# Side-chain substitutions in a minibinder against the DsbD N-terminal domain

The target is a thiol:disulfide interchange protein DsbD N-terminal domain-containing protein from Sphaerotilus.

Target sequence: MTITSPTGHHAIWGAMLFVVCGIHSQDLSAAEPGSVNALFGKKTVEPLPPEQAFQVSARLIDPGKINVLFTLKPDYYLYKDKVSLEIKGSPGVRLLRADYPAAITKQDKSFGPTQVYPKSFEVHGLIAGNEKNSSPITLVARYQGCFETLGVCYPPQTSEIKLNPVNGMASGKLPEKKQP

Starting binder: MYPYGFRPDAEEISREEAEALRRRYEEDPDIKLIYREEGDDQKYYFVREGDRLRALYFYDGEYRLFSALLP

Predicted starting complex, target first:
Amino acid sequence: MTITSPTGHHAIWGAMLFVVCGIHSQDLSAAEPGSVNALFGKKTVEPLPPEQAFQVSARLIDPGKINVLFTLKPDYYLYKDKVSLEIKGSPGVRLLRADYPAAITKQDKSFGPTQVYPKSFEVHGLIAGNEKNSSPITLVARYQGCFETLGVCYPPQTSEIKLNPVNGMASGKLPEKKQP
Amino acid sequence: MYPYGFRPDAEEISREEAEALRRRYEEDPDIKLIYREEGDDQKYYFVREGDRLRALYFYDGEYRLFSALLP
């Protein structure tokens, strides 16, 4: 429930909890460090729409290699085990492997150790069957993350990025989240 | 775990309560809709209601509500 709310003990201790004698600085009074939360609630505390919080871009290094950049706003994170990549859009072209960077362990009070990416990261992929391909390919990225400040988590997200193989090492379009 | 990372204090609610909340979140002008997603198998609503953030989630026949007090 509202775990950060004042308890009945504080209510008893001071009907005006934050004006309770000497405990004012320890109490979650407006003068406490906790009052920073009240100020932050007025600014950018609200969660961003997921397309603003998590952005995915990709580029072909060469026909067989793709770099996928996940750009995360501050205080957003992705679950490592919910990130997946797939190539579609051309017969015989497929993702052979994706090398994910090391994640960190986030201690969740209720779920225990959880592997997350707490900031932007890059995935390096190997592609099979693209050496002679003249058609665009599509990177499909699936991911899921949360806004840590309020502990609000998003549903699974999907981004599709089209890449031109003809230009070789640097496919034409900058990798961007597919716009509906 | 369903959408991984649901807070452990997200409350499981009845279908009837979830539908009533969804309608209210869509129709009440005093509720600010921050984000909405509706797919074949899931619906998700982030709203601000006064000093509270609410996240209402429909997934795989389950209905959950998360609430947090905005600072």

However plausible they look, all structures and binding effects described here were computed, not measured.

## 1. I34E+F46Y

In the starting binder, Ile34 lay against target Glu46, and Phe46 against target Pro47, Val152 and Tyr154. The variant underperformed in silico and was dropped. It could not be placed reliably on the target. A carboxylate beside the target's glutamate or a hydroxyl in a nonpolar patch could each have been responsible.

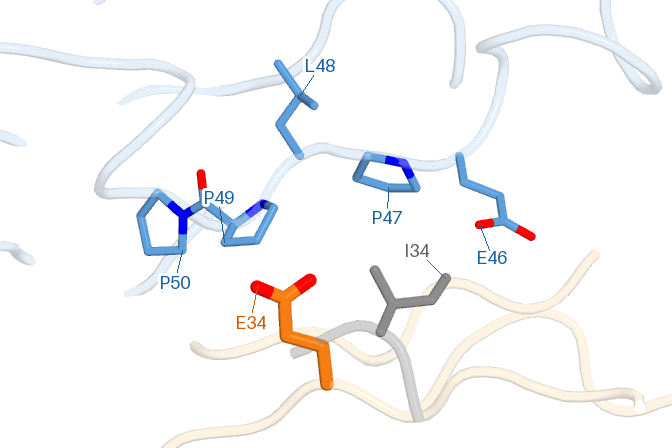
I34E laid onto the earlier pose near target Glu46, Pro47 and Pro49, with the old side chain gray, the new one orange and target residues blue. Dashes in these pictures mark polar contacts in a single prediction; the discussion ignores those that don't recur across predictions.

## 2. L53F+F66Y

Binder Leu53, on strand 3, touched target Pro47 and Val152, while Phe66, on strand 4, touched Val152. Predicted binding improved, making this the best design so far. Phe53 kept both contacts and also reached target Leu150, and Tyr66 stayed on Val152. The larger side chain at 53 may have filled this hydrophobic patch better, although neither substitution was tested alone.

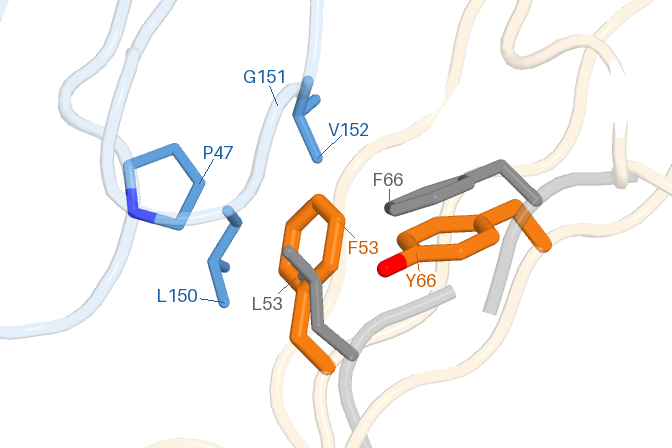
L53F+F66Y beside target Pro47, Leu150 and Val152.

## 3. Y35F

On binder strand 1, Tyr35 rested on target Pro50 and Pro155 and hydrogen-bonded to Gln157. The variant was a better predicted binder, and the substitution was kept. Phe35 retained the prolines and added target Tyr154, while binder Glu37 picked up a hydrogen bond to Gln157. The ring probably mattered more than the hydroxyl, whose role a neighbor could take over.

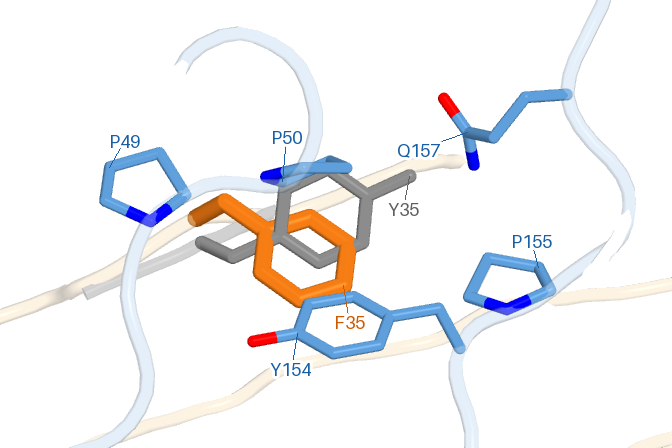
Y35F among target Pro50, Tyr154, Pro155 and Gln157.

## 4. E37Q

Besides bonding to target Gln157, binder Glu37 leaned on Pro155. Changing it to glutamine was predicted to stabilize the complex and was carried forward. Gln37 preserved both contacts and added a hydrogen bond to the backbone of target Pro156. That likely explains the gain, since an amide can donate to a backbone carbonyl and a charged carboxylate cannot.

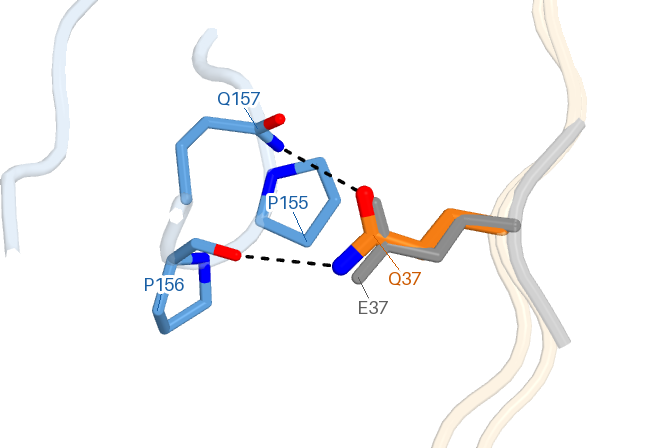
E37Q next to target Pro155, Pro156 and Gln157.

## 5. Y44F+F53Y

Binder Tyr44, on strand 2, touched target Pro155, and Phe53 covered target Pro47, Leu150 and Val152. This variant was predicted to bind far more weakly than the best design so far and was discarded. The binder shifted, with Phe44 remaining on Pro155 but Tyr53 trading Val152 for target Glu46. A hydroxyl may have been unwelcome in the nonpolar patch, though the pair alone could not establish that.

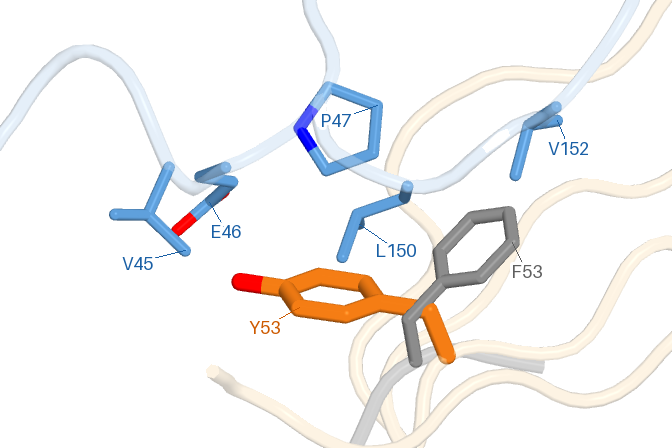
F53Y with target Glu46, Pro47, Leu150 and Val152.

## 6. R7Y

From the binder's N-terminal loop, Arg7 hydrogen-bonded to the backbone of target Leu150 and Gly151 and touched Val152. Predicted binding was essentially unchanged, so arginine stayed. Tyr7 still met Val152 but bonded to the backbone of target Cys153, and binder Tyr66 took over bonding to Leu150. The new hydrogen bonds may have roughly offset the lost ones.

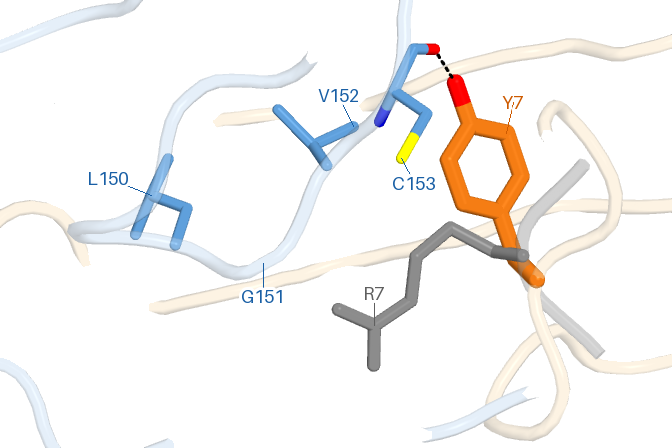
R7Y along target Leu150, Gly151, Val152 and Cys153.

## 7. F53Y

This time binder Phe53, seated on target Pro47, Leu150 and Val152, was changed alone. The variant badly underperformed in silico and was not kept. Again the binder moved, and Tyr53 left Val152 for target Glu46. The hydroxyl was thus enough to cause a large predicted loss, probably because it was costly to bury among hydrophobic side chains.

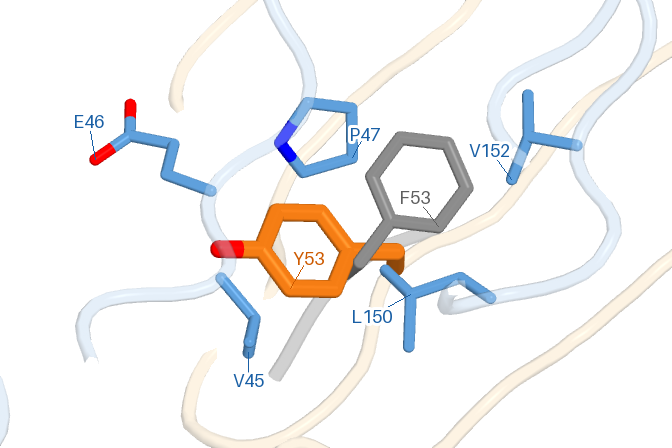
F53Y near target Val45, Glu46, Pro47, Leu150 and Val152.

## 8. R48N+L70N

Binder Arg48, on strand 2, formed a salt bridge with target Glu46 and a hydrogen bond with Thr44. Leu70, in the binder's C-terminal tail, lay against the same residues. The result was a poorer predicted binder and was set aside. Asn48 managed only a hydrogen bond to Glu46, and Asn70 made no lasting contact. Losing the charge pair, the leucine packing or both could account for the decline.

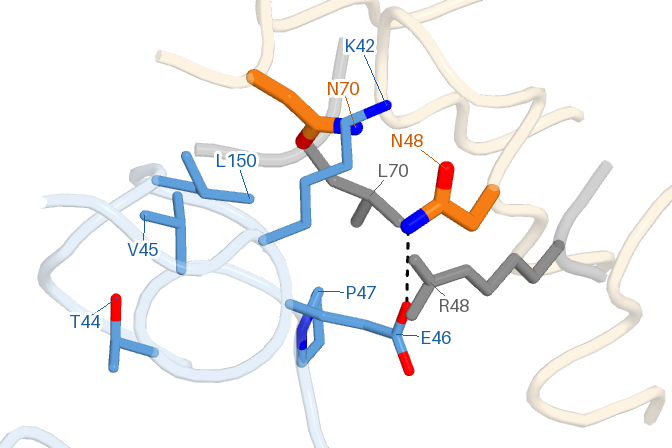
R48N+L70N near target Thr44, Val45 and Glu46.

## 9. Y2A+F46L

Binder Tyr2 had no consistent contact with the target, while Phe46 sat against target Val152 and Tyr154. The variant outperformed the best design so far in silico and replaced it. Ala2 made no steady contact either, and Leu46 now touched target Pro47 and Val152. In the shifted pose, binder Tyr44 hydrogen-bonded to the backbone of target Cys153, and binder Pro8 met target Ser110 and Phe111. The smaller leucine may have let the binder settle better, but a contribution from Y2A could not be excluded.

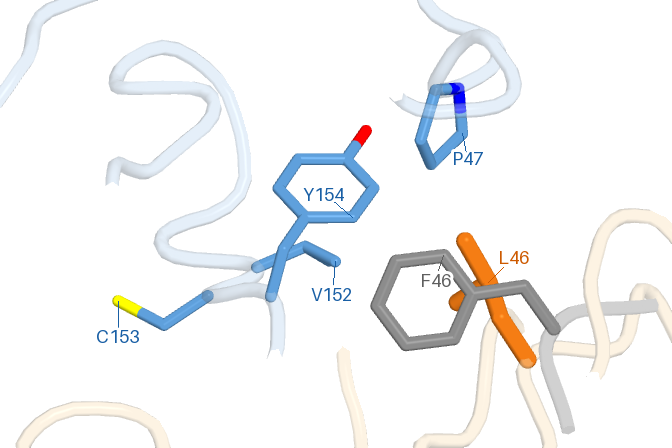
F46L beside target Pro47, Val152 and Tyr154.

## 10. R48K

Binder Arg48 still held its salt bridge to target Glu46. Lysine left predicted binding about the same and was not adopted. Lys48 only grazed Glu46, suggesting that this particular bridge contributed little in the new pose, or that a nearby positive charge sufficed.

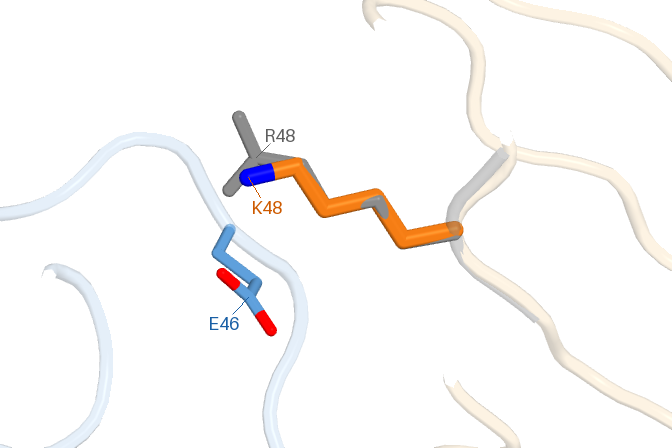
R48K near target Glu46, with the old binder laid onto the new pose.

## 11. Y44E

Binder Tyr44 stretched across target Cys153, Tyr154 and Pro155, with its hydrogen bond to the Cys153 backbone. Glutamate was predicted to destabilize the complex severely and was rejected. Glu44 retained only Pro155. It likely lacked both the ring needed to cover this surface and a donor for the backbone.

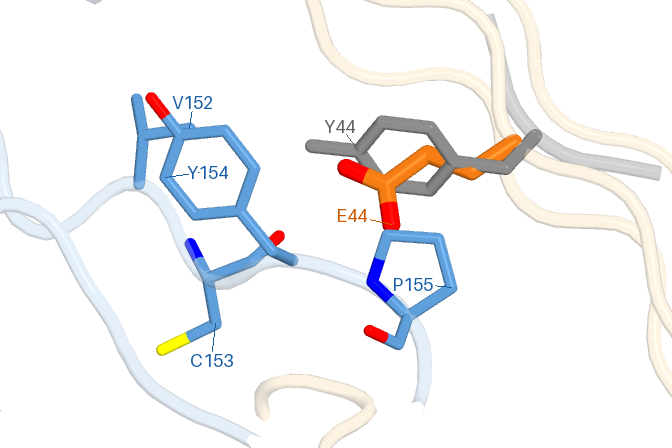
Y44E facing target Cys153, Tyr154 and Pro155.

## 12. F35I

The ring of binder Phe35 now lay on target Pro49, Pro50 and Pro155. With isoleucine, predicted binding was greatly reduced, so phenylalanine remained. Ile35 exchanged Pro49 for target Tyr154, and binder Tyr66 lost its hydrogen bond to the backbone of target Leu150. Hydrophobicity alone seemed insufficient, perhaps because prolines stack better against a flat aromatic face than against a branched chain.

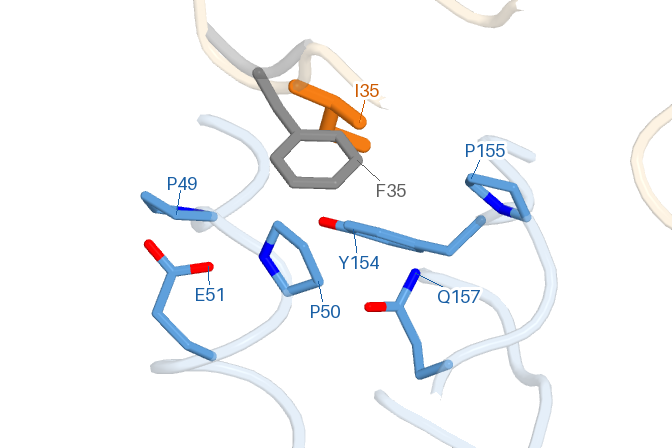
F35I among target Pro49, Pro50, Tyr154 and Pro155.

## 13. R7Y+Y57V

In the current pose, binder Arg7 made a salt bridge with target Asp108, hydrogen-bonded to Ser110 and the Gly151 backbone, and touched Phe111. Tyr57, on binder strand 3, just brushed target Cys153. The variant was predicted to bind more weakly and was dropped. Tyr7 went to target Val152 and Cys153, and Val57 had no stable contact. R7Y had been neutral earlier, so either arginine had become more valuable with its new partners or Y57V carried a cost.

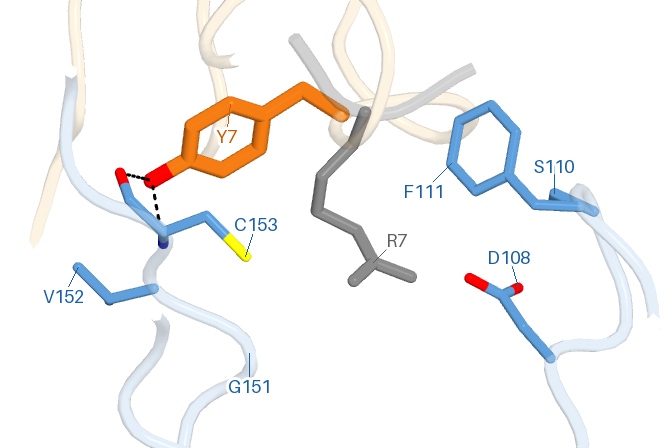
R7Y with target Asp108, Ser110, Phe111, Val152 and Cys153.

## 14. Y4Q+R48Y

Binder Tyr4, in the N-terminal loop, made only marginal contact with target Gln144, and Arg48 paired with target Glu46. This was a much poorer predicted binder and went no further. No trustworthy binding pose emerged, leaving the cause open. Removing the positive charge near Glu46 was one possibility, but Y4Q was never tested separately.

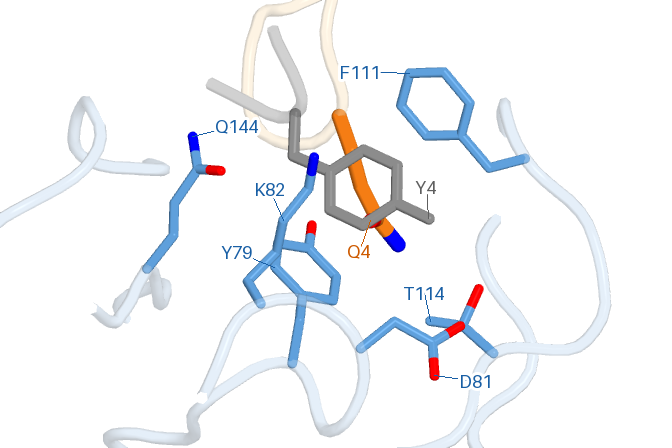
Y4Q in the vicinity of target Phe111 and Gln144.

## 15. P8K+L46I

Binder Pro8 nestled against target Ser110 and Phe111, and Leu46 against target Pro47 and Val152. Predicted binding was sharply reduced, and neither substitution was kept. Lys8 held only Phe111, whereas Ile46 retained the leucine's contacts and added target Tyr154. These modest changes did not explain so large a drop. A loosened loop or a poor fit for the β-branched isoleucine may have contributed.

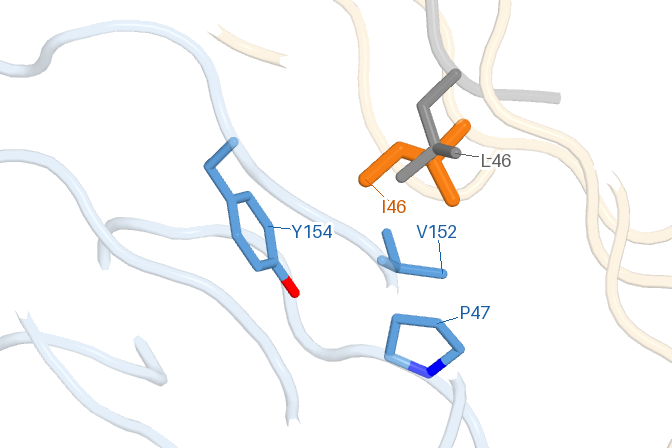
L46I against target Pro47, Val152 and Tyr154.

## 16. F35R

Binder Phe35, resting on target Pro49, Pro50 and Pro155, was replaced with arginine. The change was predicted to destabilize the complex strongly and was discarded. Arg35 gained a salt bridge to target Glu51 and a hydrogen bond to Gln157, but of the prolines it kept only Pro50. The polar contacts apparently could not repay the lost aromatic packing.

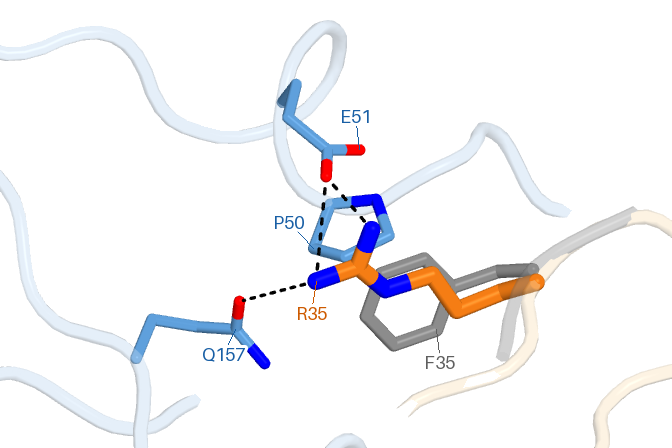
F35R near target Pro50, Glu51 and Gln157, with the old binder laid onto the new pose.

## 17. F6Y

Phe6, in the binder's N-terminal loop, skimmed target Phe111. Predicted binding was practically unchanged, and phenylalanine was retained. Tyr6 made the same faint contact, so the hydroxyl probably had little to gain or disturb at the edge of the interface.

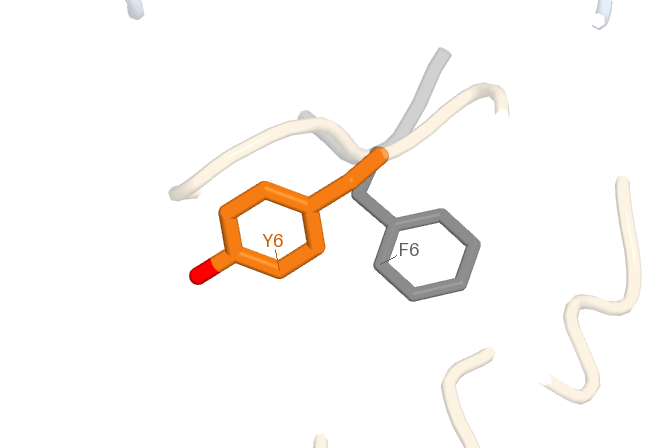
F6Y, with no target residue close enough to be drawn.

## What the predictions favor

The overall best design was variant 9, carrying Y2A+Y35F+E37Q+F46L+F53 in place of Leu53, together with F66Y. It far outperformed the starting binder in silico and had a confidently modelled interface.

Final binder: MAPYGFRPDAEEISREEAEALRRRYEEDPDIKLIFRQEGDDQKYYLVREGDRFRALYFYDGEYRLYSALLP

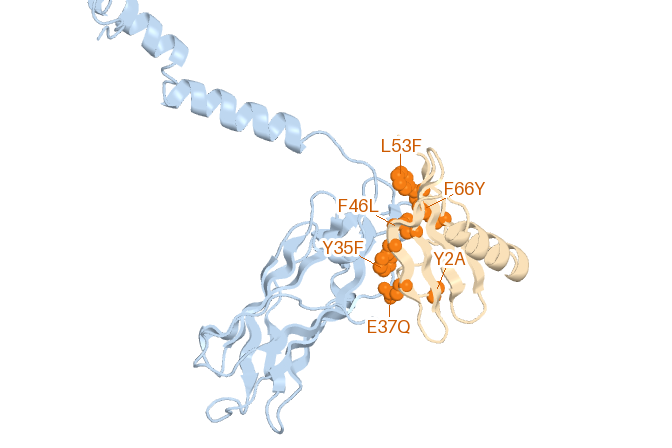
The final complex, with the target pale blue, the binder pale orange and the side chains that differ from the start shown as orange spheres.

The predictions favor a nonpolar core fitted closely to the target's prolines and hydrophobic side chains. At binder position 35, phenylalanine suited target Pro49, Pro50 and Pro155 better than tyrosine, and far better than isoleucine or arginine. Position 53 called for phenylalanine without an added hydroxyl against target Pro47 and Leu150. Leu46 covered target Pro47 and Val152, though its benefit was seen only together with Y2A.

Around that core, the predictions favor hydrogen bonds to the target backbone: binder Gln37 to Pro156, Tyr44 to Cys153 and, with less direct evidence, Tyr66 to Leu150. Glutamate did worse at both 37 and 44.

At the rim, binder Arg7 paired with target Asp108, and Lys32 and Arg48 with target Glu46. Position 48 tolerated lysine, while its neutral replacements appeared only in poorer double variants, so keeping a positive charge there is the cautious choice. Above all, the predictions argue against giving up well-fitted aromatic packing for a new polar contact.